Biochemist: A glutamate on one of the target's strands stands out, with both CDR1 side chains and backbone of the starting nanobody against it. The target is an (S)-ureidoglycine aminohydrolase cupin domain-containing protein from Roseobacteraceae.

Target sequence: MSFIKFVDQNPEAVEKDLHDDILEGNPKQFSWMMYDGHQQAIRSGVWDSTAGKFTAVMDGIVEFCHILKGSATIKTGDGKSYDVAAGDAFVMSAGLETEWTVDNYIKKHFVIVAVDNLPPQDAD

Starting nanobody, numbered sequentially along the chain: EVQLVESGGGLVQAGGSLRLSCVASGILLEGKIMAWYRQPPGNERDWVATILADSTHYADSVKGRFTVSRDNAKNTLYLQMNSLEPEDTATYYCWDNRRKIWGQGTLVTVSS

How do they meet?

Structural biologist: Every structure and binding effect here is computed, not measured. That glutamate is target E97, which touches binder K32 and I33. In CDR2, binder L52 lies across target T76, G77 and E97 through E99, while S55 and H57 hydrogen-bond to E99. Binder T50 rests against target L23, framework Y37 hydrogen-bonds to target D20, and R98 in CDR3 forms a salt bridge with target D59.

Biochemist: With that as the reference, what do the mutations L52N and S55G do?

Structural biologist: The design ranks far lower and has no reliable docked position. A polar amide replaces the leucine covering the target's strands, and glycine removes the hydroxyl that reaches target E99. Either loss could be responsible.

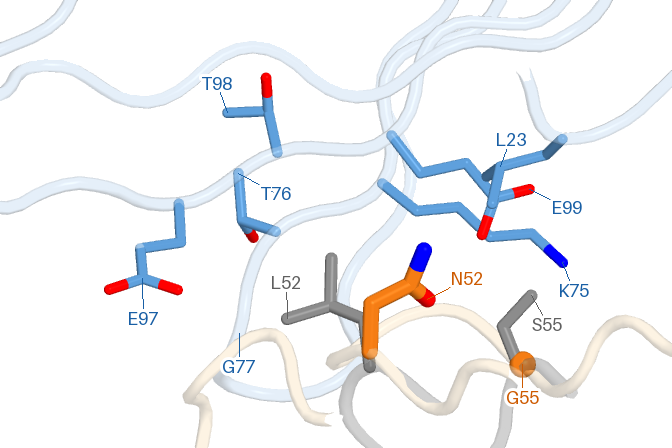
L52N and S55G are laid onto the earlier pose near target T76, G77 and E99, with old side chains gray, new ones orange and target residues blue. These views use one predicted model apiece and draw its polar contacts as dashes; the text follows the consensus of the predictions, so the two can differ.

Biochemist: What about L52F, N97D and R98H together?

Structural biologist: That scores below the reference. Binder F52 keeps the leucine's contacts and adds target K75. In CDR3, however, D97 puts a negative charge near target D21, and H98 exchanges the D59 salt bridge for a hydrogen bond to target E97. A more negative loop probably suits this acidic patch poorly, though no mutation is isolated.

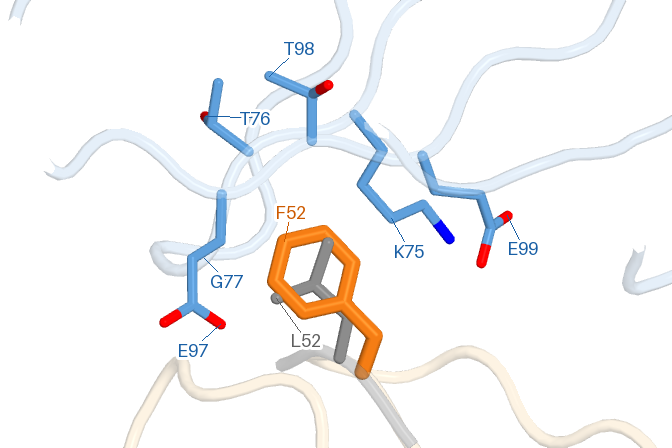
L52F is shown with target K75, T76, G77 and E97 through E99.

Biochemist: And G31R with H57N?

Structural biologist: The predicted effect is positive, and this becomes the reference. Binder G31 only grazed the target, whereas arginine lies along its G77 and D78, bringing positive charge to an acidic loop. Binder N57 keeps the L23 contact and the E99 hydrogen bond, and also bonds to target K53, as an amide can both donate and accept. Either mutation may supply the gain.

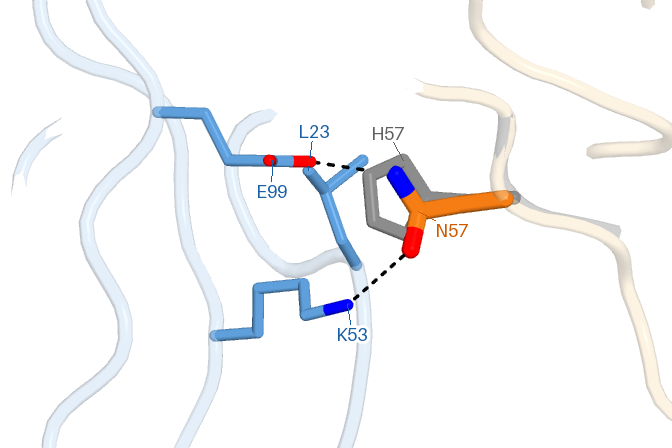
H57N appears beside target L23, K53 and E99.

Biochemist: How does R98I fare in CDR3?

Structural biologist: It ranks far worse. Isoleucine still touches target V57 but loses D59 altogether, salt bridge included. Its branch close to the backbone may keep it from following the surface as arginine does.

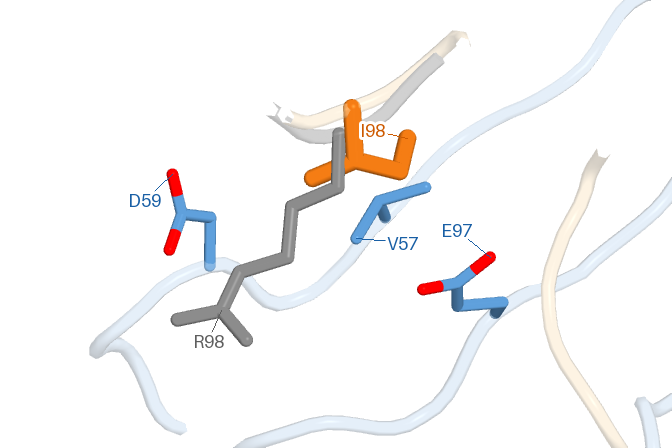
R98I is drawn with target V57, D59 and E97.

Biochemist: What happens with A53Y in CDR2?

Structural biologist: The design scores far below the reference. Alanine fits against target G77, while tyrosine gives up that contact for D78 and G79. I infer that the close approach to this loop leaves little room for a ring.

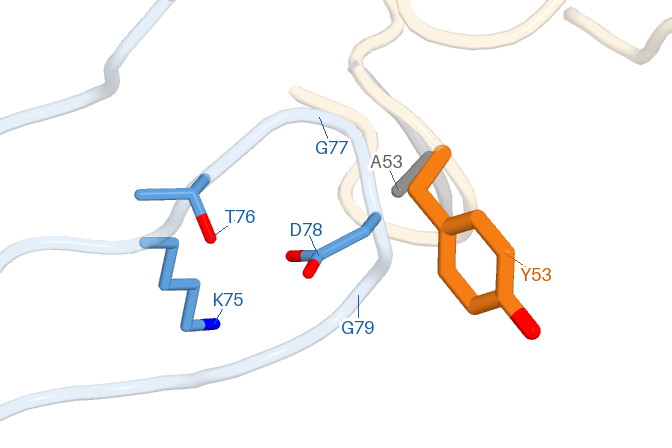
A53Y is shown by the target stretch from K75 to G79.

Biochemist: And N97K in CDR3?

Structural biologist: This one ranks higher and is carried forward. The asparagine only brushed the target. Lysine forms a salt bridge with target D21, hydrogen-bonds to the D20 backbone, and lays its hydrocarbon stem against T55 and V57. That match of length and charge seems to outweigh losing the bonds from binder Y37 to D20 and from binder K100 to D21.

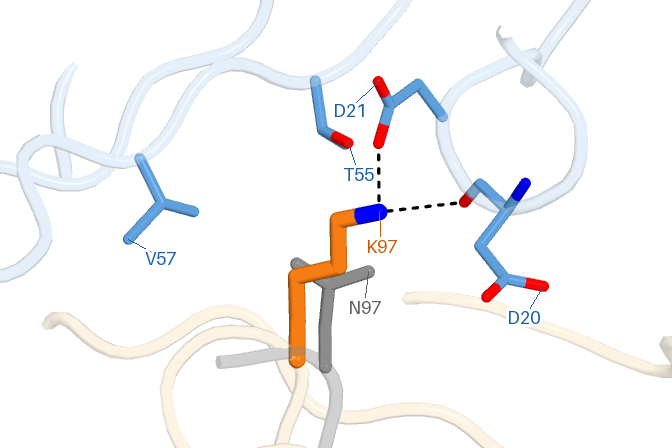
N97K sits among target D20, D21, T55 and V57.

Biochemist: What do I33V and R99K do?

Structural biologist: Their predicted effect is negative. In CDR1, valine keeps the backbone hydrogen bond to target E97 and the contact with T55, but no longer nestles against E97. Binder K97 also loses its bond to the target D20 backbone. Neither residue at binder position 99 holds a lasting contact, so I suspect the shorter valine, without proof.

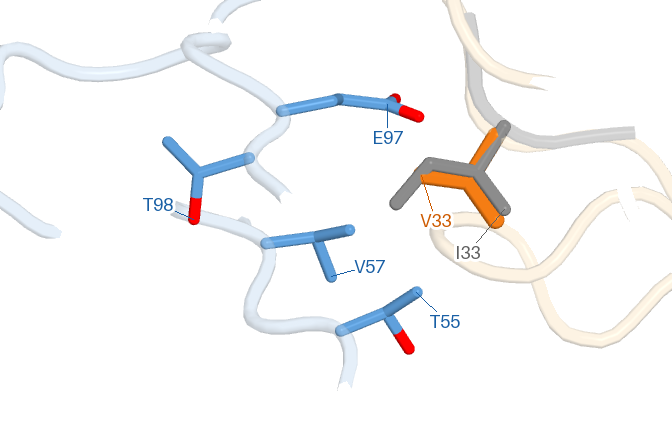
I33V is pictured with target T55, V57, E97 and T98.

Biochemist: How about R98L?

Structural biologist: It ranks about level, and the reference stays. Leucine loses the salt bridge but touches target V57, D59 and E97, while binder K32 gains a salt bridge to E97. So charge at position 98 appears dispensable here. Leucine covers more of the site than isoleucine did, although that design also lacked binder K97.

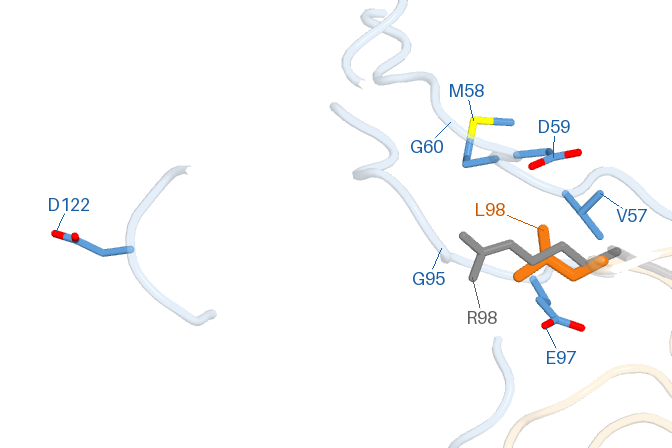
R98L is displayed near target V57, D59, G95 and E97.

Biochemist: And two tyrosines, K32Y and R98Y?

Structural biologist: The pair ranks far lower. Binder Y32 still touches target E97, and Y98 meets the same residues as leucine did. But two positive charges disappear from an acidic surface, and binder R31 loses its hold on target G77 and D78, including a salt bridge. The rings may displace CDR1, though I cannot assign that to either.

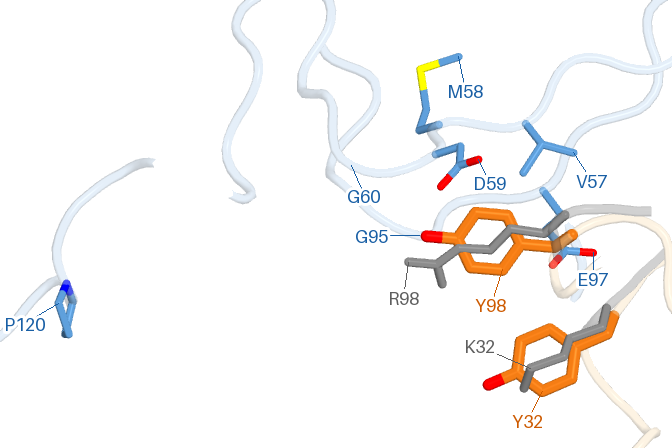
R98Y and K32Y are shown with target V57, D59 and E97.

Biochemist: What does S55P do to CDR2?

Structural biologist: It scores below the reference. Proline cannot make serine's hydrogen bond to target E99 and only skims K75. Binder A53 and D54 pick up K75, but L52 loses target T76, W47 loses L23, and R31 loses its D78 salt bridge. The rigid ring probably shifts how the loop sits.

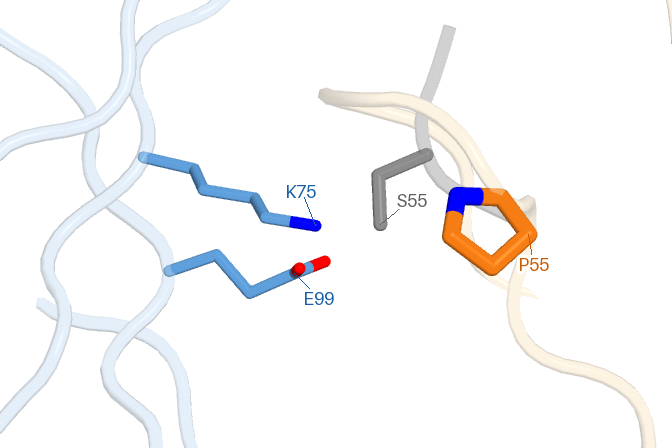
S55P is drawn beside target K75 and E99.

Biochemist: And K97T in the binder?

Structural biologist: The predicted effect is strongly negative. Threonine makes no persistent contact, so lysine's links to target D20, D21, T55 and V57 all go. It is presumably too short, and it has no charge to offer the aspartates.

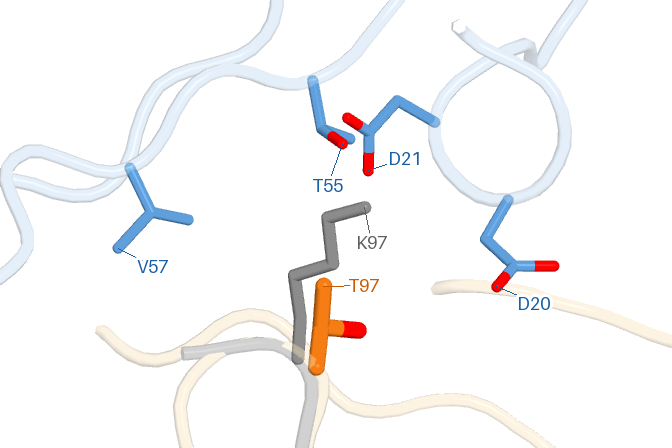
K97T is seen with target D20, D21, T55 and V57.

Biochemist: What comes of I33R with T50L?

Structural biologist: That design ranks far worse, with no dependable binding pose predicted. Binder I33 fits against target T55 and E97, and T50 against L23. Both replacements are larger and might crowd the interface, but their effects cannot be separated.

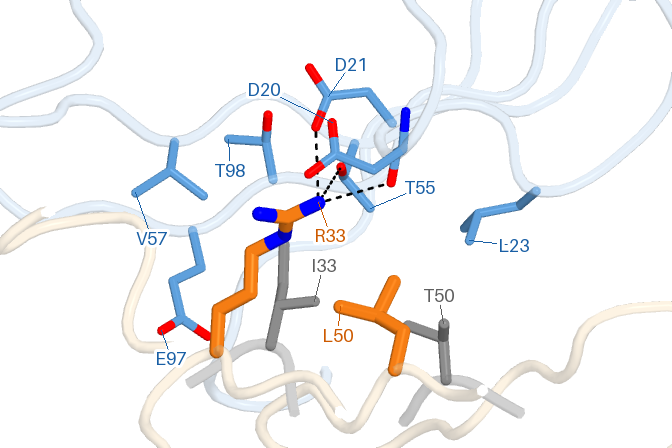
I33R and T50L are shown near target L23, T55 and E97.

Biochemist: What about L28T in CDR1?

Structural biologist: The predicted effect is neutral, so it is not kept. Neither leucine nor threonine engages the target consistently there.

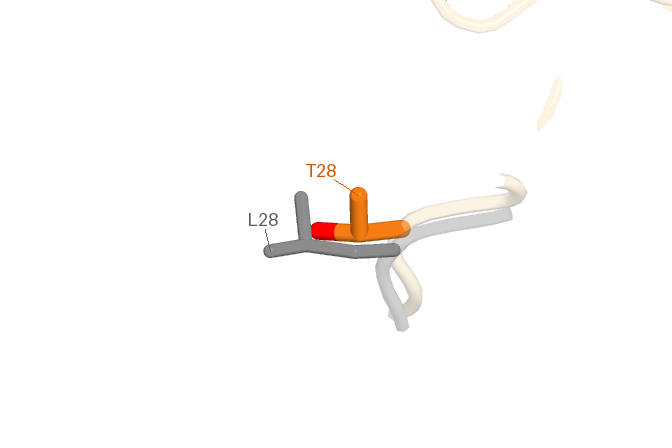
L28T is shown with no target residue close enough to draw.

Biochemist: And its neighbour, L29I?

Structural biologist: It scores about even with the reference, which stands. One hydrophobic isomer replaces another, and neither settles against the target.

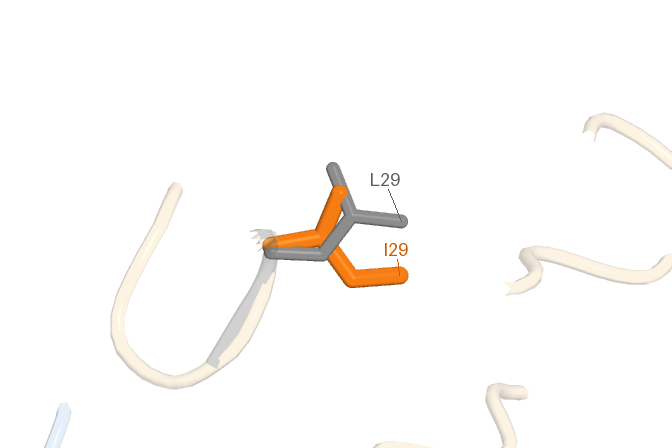
L29I appears with no target residue within drawing range.

Biochemist: How does T50P fare?

Structural biologist: It ranks far lower, and no convincing complex emerges. Threonine touches target L23 from the start of CDR2. Proline removes a backbone NH and restricts the chain, which may distort the strand supporting that loop.

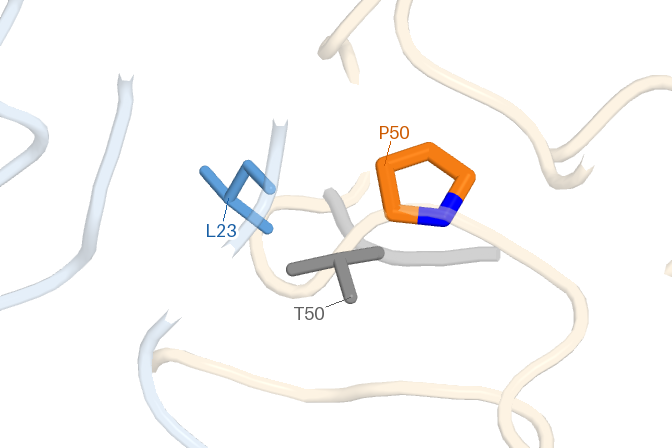
T50P is laid onto the earlier pose beside target L23.

Biochemist: What if L28T, R98L and R99N come together?

Structural biologist: The design scores above the reference and replaces it. Leucine again exchanges the D59 salt bridge for contact with target V57, D59 and E97. Binder K32 pairs with E97 and Y37 regains its hydrogen bond to target D20, although L52 loses E97. Binder T28 and N99 have no sustained contacts. L28T and R98L were each neutral alone, so R99N or the combination may matter, but the contacts do not explain the gain.

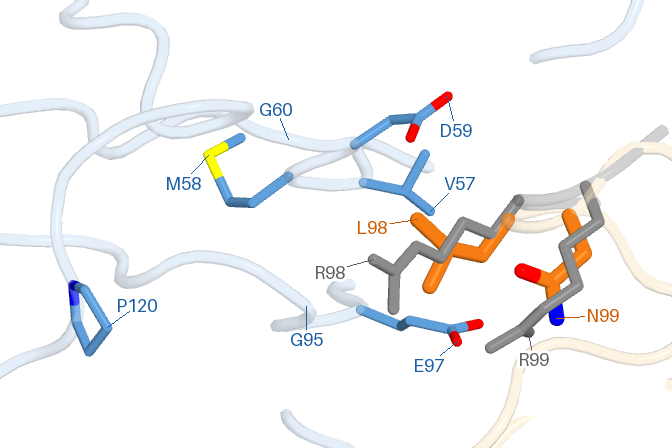
R98L and R99N are pictured with target V57, D59, G95 and E97.

Biochemist: Which design is best overall?

Structural biologist: That last one, carrying L28T, G31R, H57N, N97K, R98L and R99N. It ranks far higher than the start, and its interface is confidently predicted.

Final sequence: EVQLVESGGGLVQAGGSLRLSCVASGITLERKIMAWYRQPPGNERDWVATILADSTNYADSVKGRFTVSRDNAKNTLYLQMNSLEPEDTATYYCWDKLNKIWGQGTLVTVSS

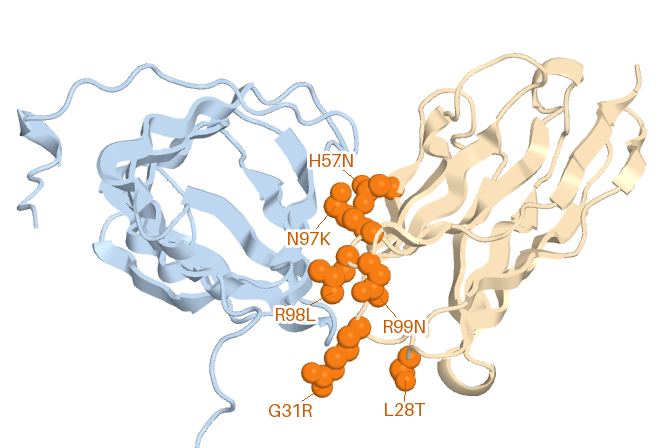
The whole final complex shows the target in pale blue and the binder in pale orange, with side chains that differ from the start as orange spheres.

Biochemist: So what does this target want from a binder?

Structural biologist: The predictions favor positive side chains that reach its acidic groups. The clearest case is lysine at binder position 97, lying over target T55 and V57 to reach D20 and D21. Binder K32 beside target E97 and R31 beside D78 fit the pattern, though neither is tested alone. Position 98 accepts arginine or leucine, both of which reach target V57 and D59.

They also favor a close fit, with binder I33 against target T55 and E97, L52 across T76, G77, T98 and E99, small A53 at G77, and T50 at L23. Short polar side chains at binder 55 and 57 supply hydrogen bonds to target E99 and K53. Binder positions 28 and 29 tolerate the changes tried.

The predictions argue against proline at binder 50 or 55, a bulky ring at 53, threonine at 97 and isoleucine at 98. With less certainty, because these mutations come in combinations, they also disfavor an acid at 97, a polar residue at 52, resizing I33, and paired tyrosines at 32 and 98.